Designing a minibinder against a Limosilactobacillus DUF4393 protein

The surface the binder covers is mostly helical, with a few loop residues at its edges. It combines aliphatic and aromatic side chains, a glycine-rich stretch of helix and scattered charges. The target is a DUF4393 domain-containing protein from Limosilactobacillus, possibly just one domain of it, and the binder has 88 residues and three helices.

Target sequence: MDQGSNYDWTTIWSILPEKAQENLVNPSAKAIGDGVGGIFTWVFHKPIEYMAVEQAKVESLKHMTAEKLSKIPENKMDFSKSGLMVKALEDSKYSLDSEIMREYFSTLIAKAANKDTANKVSPYFSTILSNMSASDAHFLSKFKIKFESNEYVKGPDYIVNNDLPLCRMKLTGPHGEIAYTAENSTFADYNKDKLQAYTESLELLNSFRVLNYQYGIGKGHFRDDYEKMYNLLNVDEEQKGIDGKSQRIHYLTHAFTNAEAEYGYVELTSIGQSFANIVLL

Starting binder sequence: DDDDDDFEDLMIEFAFIFQLAFAALAELAEDDDDKEEIKEEMEELKEAFEQFQGRFQEDYGEYYEDPDFQDMFDFFRDYFDDYLDELD

Predicted structure:
């Protein structure tokens, strides 16, 4: 006998007092915040082994979540995925030190409670978040870009861009030796005046099938970006204010006598696009 | 076993529904016009919560001793009792 289906939402609904039933149809934003606050308190009253939970960070996550929930129109609230919301809270326990991770988890929870987005939220997304560091979260944020609306189409403030340019330095030796350095680099900030390596983030997110990346073939729309990357790698110019020598010489060793920039790109997968749309926006 | 996951999902859905119902009634109780009626409704909700525990024990007896279920039930019962005491 399948006892689980006898206790679905409809069965539980039938045992509630009449006035409780009436107020669950269209609960106010305050009631939602208070009710979710109770669930937060329950989840976080349990001990986290080997770690003291700082109450200020728990309160920050609770406040961020309640604020996002309060923006959901009352007729759009959806608690049929409540197990997913609690899973996300449980998964967040080890990421509380990171404000960007609290932002991602609170966004995930709010999307799970919104009728318009709840069916797009997967438990897998909470699993991905729970394996990310703050550095990985900052890398993922590079896919969030401003939407440029015009006078005829008013769009959202931000959208998810699906790709990023990449570069690395390929080293070769006289007997066919090959090595890579400056690997898995892209622009560190919006100004595009500095490169940073993101090897750990790319490997992690690739392992969860969030993104793929490759070298040897560039994308045409990154042409200007690749020119900037070339200059930042300094492969043909000495840093004349610093050492006065070609940057390629800086990379060379006895074993590796030639250095050449190699370009590529990162692309979000279908799962990665879904994930980014849920946690970034 | 996937049955354990279904059991936990039911527990969690139960906690959300009763907690949201309780929070909704608590907000109504802040309106002085209906405070005594709302308190009666909140007492009925607590009784329904305890009836659910009883029905759950009958239907899922092998899972009733689950520490997570006991913890959830005890926590929310205390949570409801504390709020009802504040209304007095």
């Amino acid at each position: 006998m399948d006892q689980g289906s006898n206790y679905d939402w409809t069965t539980i609904w039938s045992i509630l007092p009449e006035k409780a039933q009436e107020n669950l149809v269209n609960p106010s934003a305050k009631a939602i915040g208070d009710g979710v606050g109770g669930i937060f308190t329950w989840v976080f009253h349990k001990p986290i082994e080997y770690m003291a939970v700082e109450q200020a960070k728990v309160e920050s996550l609770k406040h961020m979540t309640a604020e996002k929930l309060s923006k959901i129109p009352e007729n759009k609230m959806d608690f049929s995925k409540s197990g997913l919301m609690v899973k996300a809270l449980e998964d967040s326990k080890y990421s509380l030190d990171s404000e960007i991770m609290r932002e991602y988890f609170s966004t995930l929870i709010a999307k799970a409670a919104n009728k318009d987005t709840a069916n797009k939220v997967s438990p897998y997304f909470s699993t991905i978040l729970s394996n990310m560091s703050a550095s990985d979260a900052h890398f993922l944020s590079k896919f969030k870009i401003k939407f440029e609306s015009n006078e005829y189409v008013k769009g959202p403030d931000y959208i998810v861009n699906n790709d990023l340019p990449l570069c690395r330095m390929k080293l070769t030796g006289p007997h066919g030796e090959i090595a890579y350095t400056a690997e898995n680099s892209t622009f560190a900030d919006y100004n595009k005046d500095k490169l940073q390596a993101y090897t750990e983030s790319l490997e992690l997110l690739n392992s969860f099938r969030v993104l793929n990346y490759q070298y040897g073939i560039g994308k045409g729309h990154f042409r200007d970006d690749y020119e900037k990357m070339y200059n930042l790698l300094n492969v043909d110019e000495e840093q004349k204010g610093i050492d006065g020598k070609s940057q390629r010489i800086h990379y060379l060793t006895h074993a590796f006598t030639n250095a050449e920039a190699e370009y590529g790109y990162v692309e979000l997968t279908s799962i990665g696009q879904s994930f980014a749309n849920i946690v970034l926006l | 076993d996937d049955d354990d996951d279904d059991f936990e999902d039911l527990m969690i859905e139960f906690a959300f529904i009763f907690q949201l119902a309780f929070a909704a009634l608590a907000e109504l109780a802040e309106d002085d016009d209906d405070k005594e009626e709302i308190k009666e409704e909140m007492e009925e909700l607590k009784e329904a919560f305890e009836q659910f525990q009883g029905r759950f024990q009958e239907d899922y007896g092998e899972y009733y001793e689950d520490p997570d279920f006991q913890d959830m039930f005890d926590f929310f019962r205390d949570y409801f009792d504390d709020y009802l005491d504040e209304l007095d």

All structures and binding outcomes here are predicted by computer, and none is measured. Each mutant is made from the incumbent, the best design so far, and compared with it. Edits always refer to the binder.

1. Q: What does p.Leu45Lys do in helix 2? A: The mutant ranks worse and is set aside. Leucine rests against the target's Pro17, whereas the lysine version yields no reliable model of the complex. A proline ring offers a charge nothing to pair with, so this spot probably suits a nonpolar side chain.

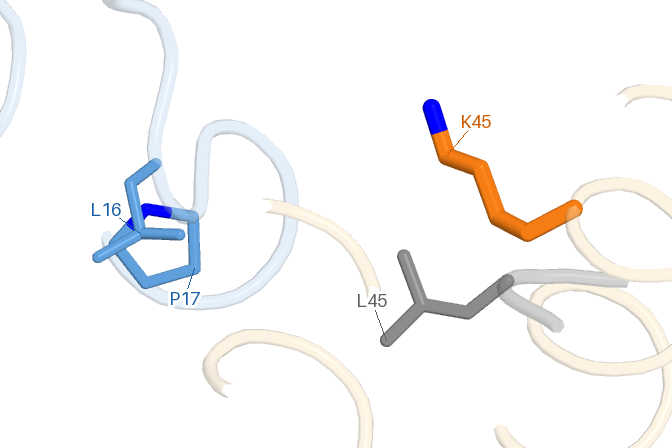
The site of p.Leu45Lys beside target Leu16 and Pro17, with the old side chain gray, the new one orange and target residues blue. The close-ups each come from a single predicted structure, whose polar contacts are dashed; the discussion ignores those that don't recur across predictions.

2. Q: How does p.Tyr79Arg fare in helix 3? A: Predicted binding is stronger, and this becomes the incumbent. Tyrosine lies against target Gly38, while arginine only grazes target Asp34, Gly38 and Thr41. A positive charge near Asp34 may help this very acidic binder, but no salt bridge appears, and the contacts alone do not explain the gain.

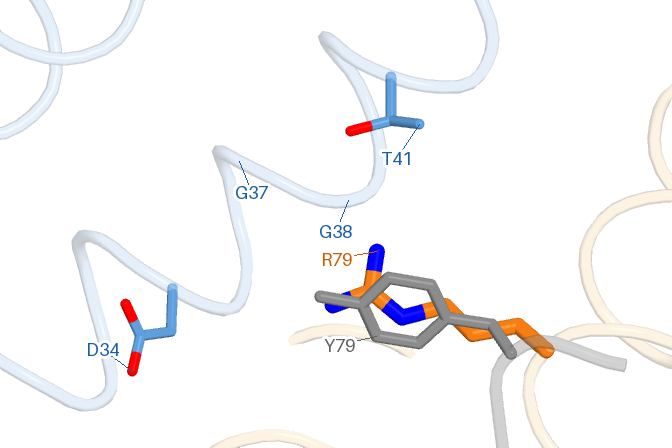
The p.Tyr79Arg edit with target Asp34, Gly37, Gly38 and Thr41.

3. Q: What follows from pairing p.Phe16Val in helix 1 with p.Asp71Glu in helix 3? A: The pair scores below the incumbent and is dropped. Phe16 fills a largely hydrophobic patch of target Val36, Ile39, Phe79, Ser82 and Met85, and Asp71 hydrogen-bonds to target Trp42. The mutant cannot be placed with confidence. The smaller valine may leave a cavity, though either edit could be responsible.

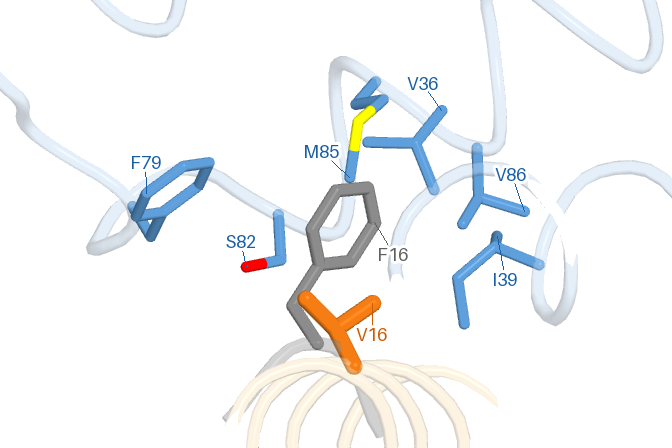
The site of p.Phe16Val among target Val36, Ile39, Phe79, Ser82, Met85 and Val86.

4. Q: What about p.Glu37Gln with p.Phe56Tyr, both in helix 2? A: Predicted affinity is lower, so the incumbent stays. Neutral glutamine gives up the salt bridge from Glu37 to target Lys19. Tyr56 still leans on target Tyr7, but without the backbone hydrogen bond seen with phenylalanine. Either lost polar interaction could account for the drop.

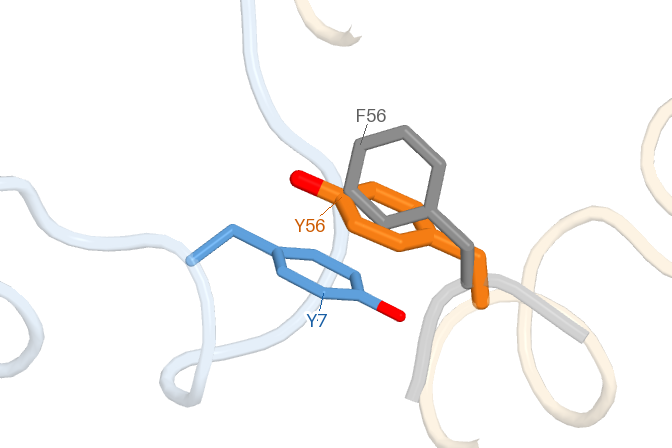
The p.Phe56Tyr edit next to target Tyr7.

5. Q: How does helix 1 respond to p.Glu13Gly and p.Ile17Val? A: This mutant ranks worse and is not kept. The backbone hydrogen bond between position 13 and target Ser82 disappears, leaving glycine only glancing contacts, while valine meets target Trp9 as isoleucine does. Glycine tends to loosen helices and valine fills less space, so both may contribute.

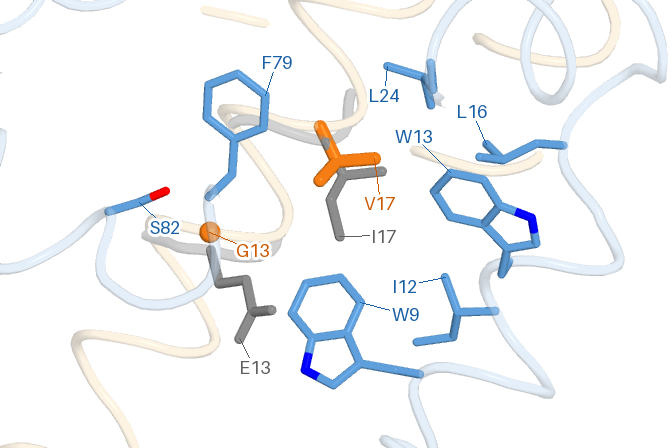
The p.Ile17Val and p.Glu13Gly edits near target Trp9, Ile12, Phe79 and Ser82.

6. Q: What happens when p.Phe16Val is combined with p.Leu20Phe, one helical turn away? A: The combination is predicted to boost binding, and both edits are carried forward. Val16 keeps only target Ile39 and Ser82. Position 20, which touches target Ile32 and Phe79 as leucine, now covers Gly35, Val36 and Phe79. The new ring seems to take over some of the space the old one vacates, which could explain why valine is tolerated here but not in mutant 3.

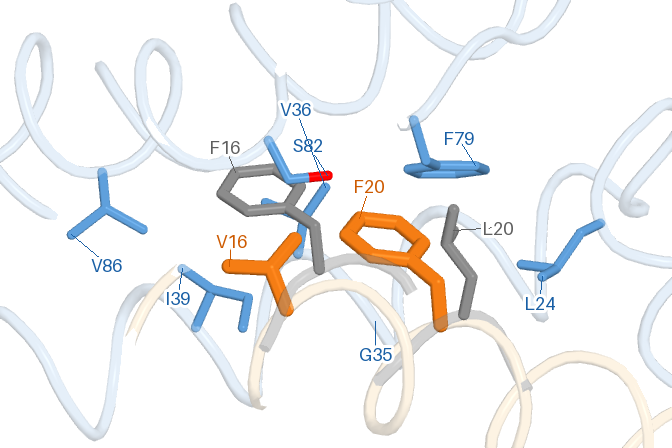
The p.Leu20Phe and p.Phe16Val edits with target Gly35, Val36, Ile39, Phe79 and Ser82.

7. Q: What comes of p.Glu37Asp and p.Glu41Val in helix 2? A: Predicted binding is weaker, and the incumbent stands. Both glutamates lie against target Lys19. The shorter aspartate makes no lasting contact, and valine retains only its contact with target Pro17. Long acidic side chains plausibly suit this lysine, since they can follow its hydrocarbon stem and offset its charge.

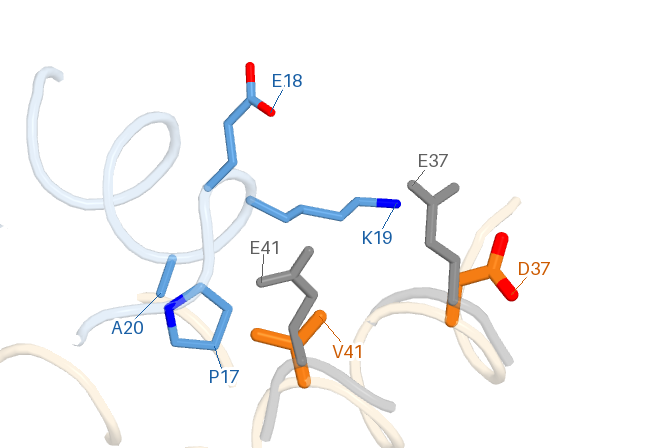
The p.Glu41Val and p.Glu37Asp edits beside target Pro17, Glu18, Lys19 and Ala20.

8. Q: How do p.Glu13Ala, p.Asp59Ala and p.Phe76Ile, one per helix, work together? A: They score below the incumbent and are discarded. Position 13 only brushes the target with either side chain. Ala59 stays against target Tyr7 but cannot hydrogen-bond to it as aspartate does. Ile76 loses the ring's contacts with target Ile39 and Trp42, a plausible cost, although no mutant tests it alone.

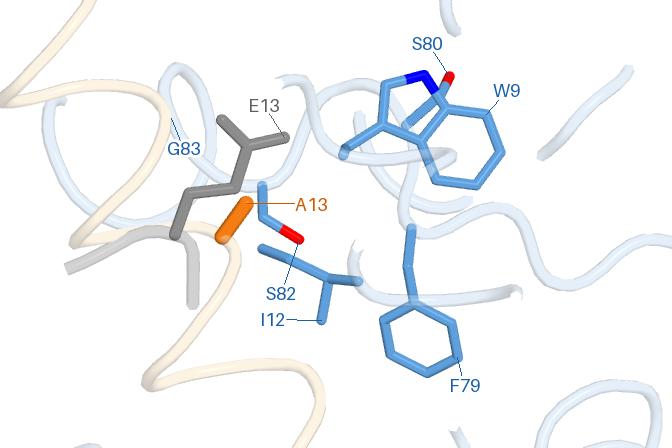
The p.Glu13Ala edit near target Trp9, Ile12, Phe79, Ser82 and Gly83.

9. Q: And if p.Asp59Ala comes with p.Leu10Phe and p.Glu13Ser in helix 1? A: Predicted affinity is higher, and all three enter the incumbent. Phe10 extends the leucine's contact with target Tyr7 to Asp8 and Ile12. Serine replaces the glutamate's faint contacts with a hydrogen bond to the backbone of target Gly83, something the side chains of glycine and alanine cannot offer. Ala59 loses hold of Tyr7, so it may simply be a passenger.

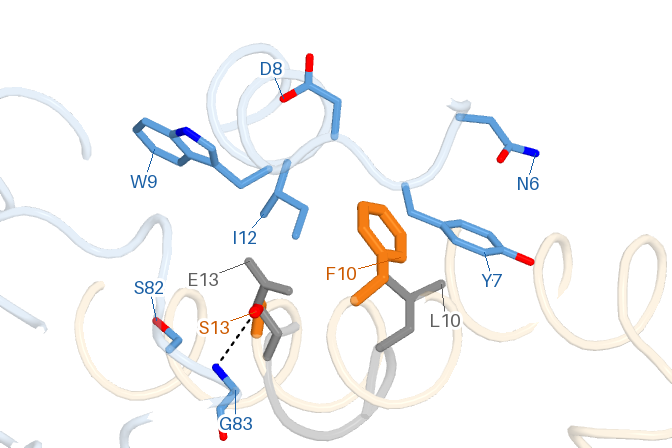
The p.Leu10Phe and p.Glu13Ser edits with target Tyr7, Asp8, Ile12, Ser82 and Gly83.

10. Q: What is the effect of p.Asp88Asn at the binder's C-terminus? A: The mutant ranks about level with the incumbent, which is retained. Neither side chain engages the target from this loop position, so removing the charge probably matters little.

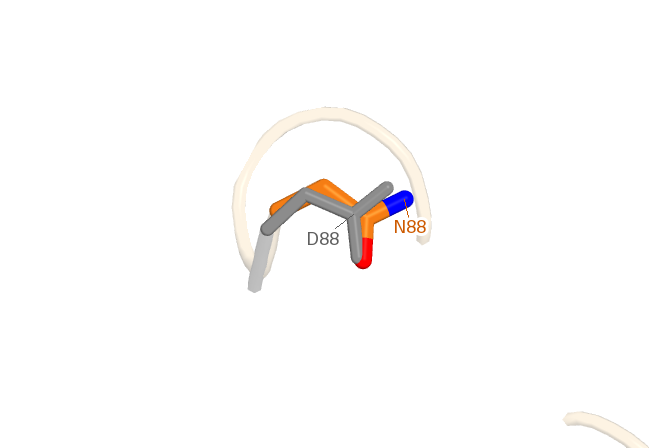
The p.Asp88Asn edit, with no target residue near enough to draw.

11. Q: Where do p.Leu25Thr in helix 1 and p.Met72Ile in helix 3 lead? A: They are predicted to diminish binding and are left behind. Leucine covers target Lys19 and Ala20, but threonine merely skims target Asn23. Ile72 keeps the methionine's contact with target Trp42, though binder Phe76 slips off Ile39 and Trp42. Thinner hydrophobic packing at either site may be the cause.

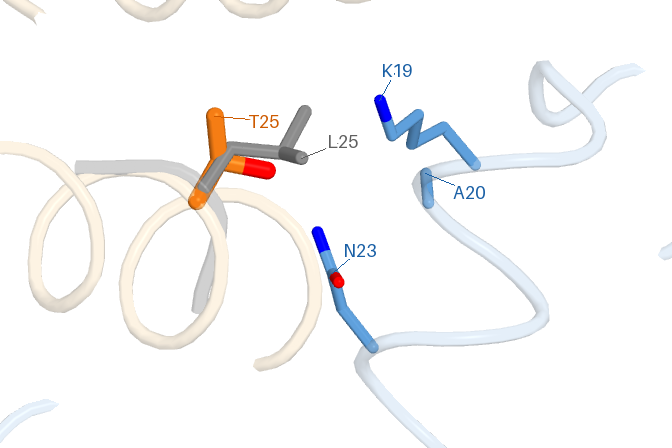
The p.Leu25Thr edit beside target Lys19, Ala20 and Asn23.

12. Q: What does p.Ile17Trp do in the middle of helix 1? A: Predicted binding is far weaker, and the edit is rejected. Isoleucine fits against target Ile12 and Phe79, but with tryptophan no dependable binding arrangement emerges. The bulky indole is probably too large for this space, however well its hydrophobicity suits the neighbors.

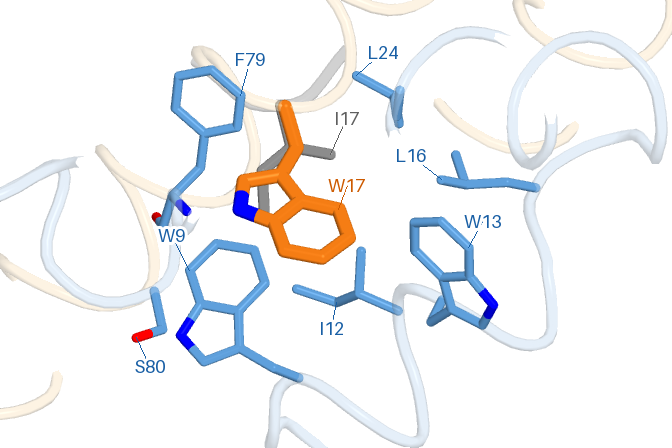
The site of p.Ile17Trp among target Trp9, Ile12, Trp13, Leu16, Leu24 and Phe79.

13. Q: How do p.Gln19Ser and p.Glu27Val in helix 1 fare with p.Arg79Lys in helix 3? A: The trio ranks worse, leaving the incumbent in place. Gln19 spans target Gly35, Gly38 and Ile39, while serine hydrogen-bonds to the Gly35 backbone and otherwise keeps only Ile39. Val27 touches target Lys30 and Ala31 but forfeits the glutamate's hydrogen bond to Ser28. Lys79 lacks the arginine's contact with Gly38. One new hydrogen bond apparently cannot offset these losses.

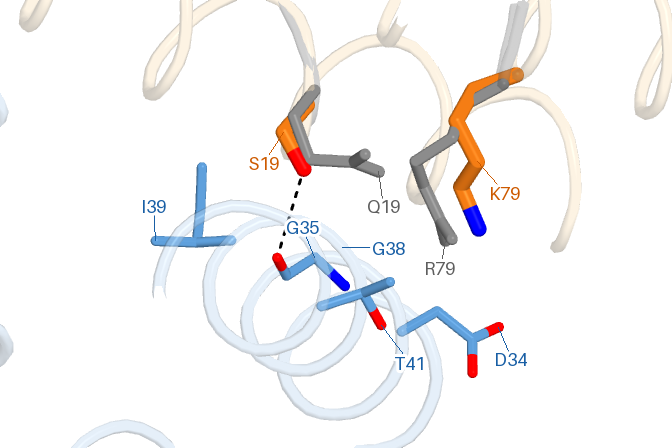
The p.Gln19Ser and p.Arg79Lys edits with target Asp34, Gly35, Gly38, Ile39 and Thr41.

14. Q: What results from p.Phe10Leu and p.Leu25Thr in helix 1 plus p.Gln57Lys in helix 2? A: Predicted affinity falls, so none is adopted. Leu10 reaches the same target residues as phenylalanine, but binder Asp6 and Phe7 lose touch with target Tyr7. Thr25 again abandons target Lys19 and Ala20, this time hydrogen-bonding to Asn23. Position 57 has no stable contact either way. Both mutants with Thr25 rank worse, which hints that leucine suits the site without proving it.

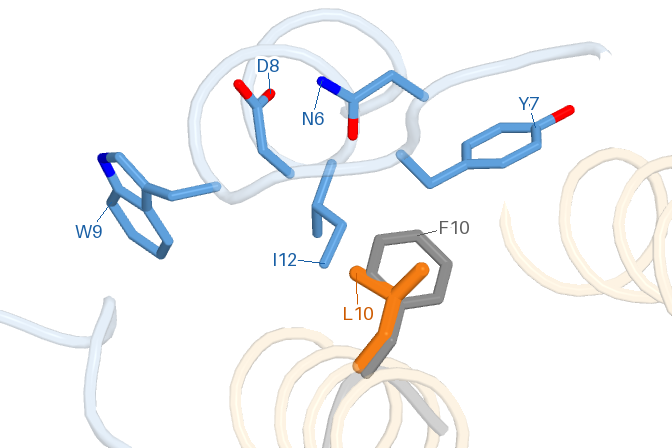
The p.Phe10Leu edit near target Asn6, Tyr7, Asp8, Trp9 and Ile12.

15. Q: What about the conservative edits p.Asp6Glu in helix 1 and p.Tyr83Phe in helix 3? A: The mutant scores below the incumbent and goes no further. Glu6 loses the aspartate's contact with target Tyr7. Phe83 settles against target Asp34, which tyrosine only grazes, but has no hydroxyl to offer that acid. These small shifts give no clear explanation.

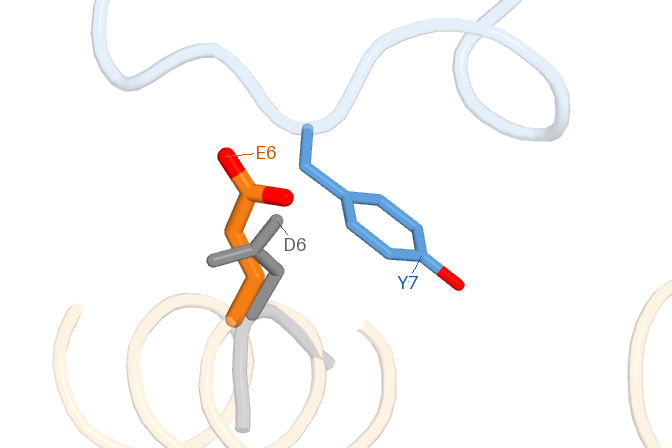
The p.Asp6Glu edit beside target Tyr7.

16. Q: How does helix 3 respond to p.Phe75Ile? A: The mutant ranks far worse and is not taken up. Isoleucine keeps the ring's contacts with target Thr41 and Trp42 and adds His45, so its own contacts do not explain the fall. Elsewhere, binder Phe76 loses target Ile39 and binder Gln19 loses target Gly35. A flat ring may seat this region better than a branched side chain does.

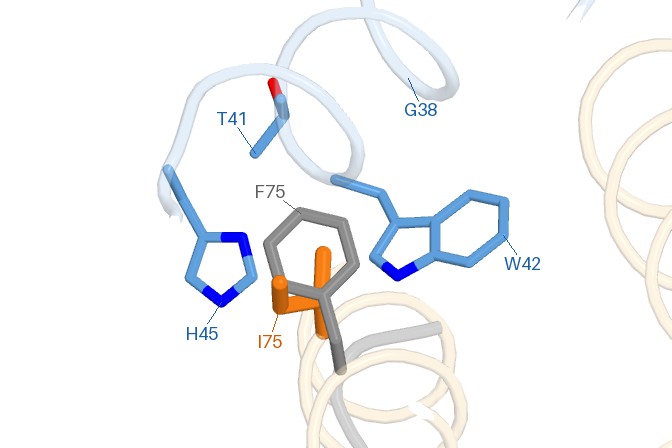
The p.Phe75Ile edit with target Gly38, Thr41, Trp42 and His45.

17. Q: What do p.Asp3Glu and p.Asp6Gln do at the start of helix 1? A: Predicted binding is stronger, making this the new incumbent. Position 3 loses its faint contact with target Tyr7, and position 6 now only brushes it, so direct contacts do not account for the gain. Elsewhere, binder Ala23 gains target Ala31 and binder Ile38 gains target Lys19. Glutamine removes a charge from an acidic run, unlike the glutamate of mutant 15, which might steady the helix.

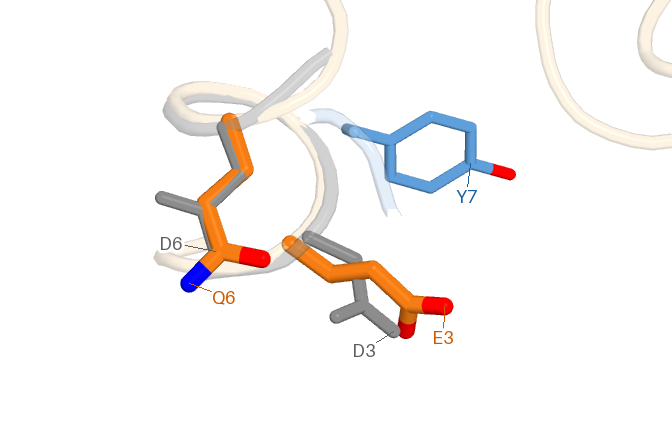
The p.Asp6Gln and p.Asp3Glu edits next to target Tyr7.

Mutant 17 is the best design overall. It ranks far better than the start, and its interface is predicted with confidence. It carries p.Asp3Glu, p.Asp6Gln, p.Leu10Phe, p.Glu13Ser, p.Phe16Val, p.Leu20Phe, p.Asp59Ala and p.Tyr79Arg.

Final binder sequence: DDEDDQFEDFMISFAVIFQFAFAALAELAEDDDDKEEIKEEMEELKEAFEQFQGRFQEAYGEYYEDPDFQDMFDFFRDRFDDYLDELD

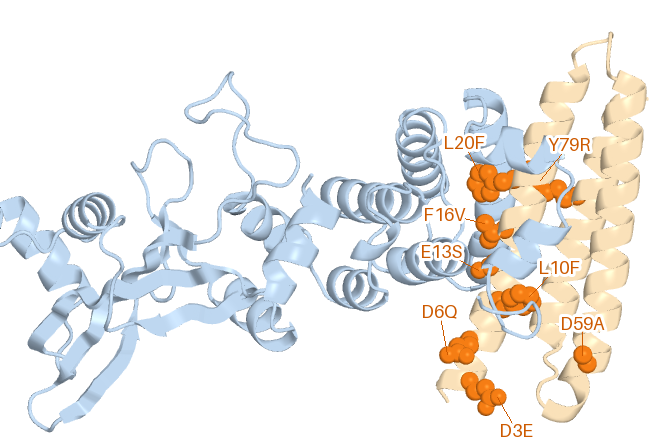
The whole final complex, with the target pale blue, the binder pale orange and side chains that differ from the start as orange spheres.

For this target, the predictions favor a closely fitted hydrophobic face on binder helix 1. It has Phe10 by target Tyr7 and Ile12, a medium-sized Ile17 against target Ile12 and Phe79, and a small Val16 paired with an aromatic Phe20 across target Val36, Ile39 and Phe79. They also favor nonpolar binder Leu25 and Leu45 against the target's Lys19 to Pro17 stretch, and the rings of binder Phe75 and Phe76 against target Trp42.

The favored polar residues are Ser13 at the target's Gly83 backbone, Gln19 and Arg79 over its glycine-rich helix, Glu27 by its Ser28, and long glutamates near its Lys19. Many of these preferences come from combined edits and remain tentative. The clearest things to avoid, each predicted from a single edit, are tryptophan at binder position 17, isoleucine in place of the ring at 75, and lysine at 45.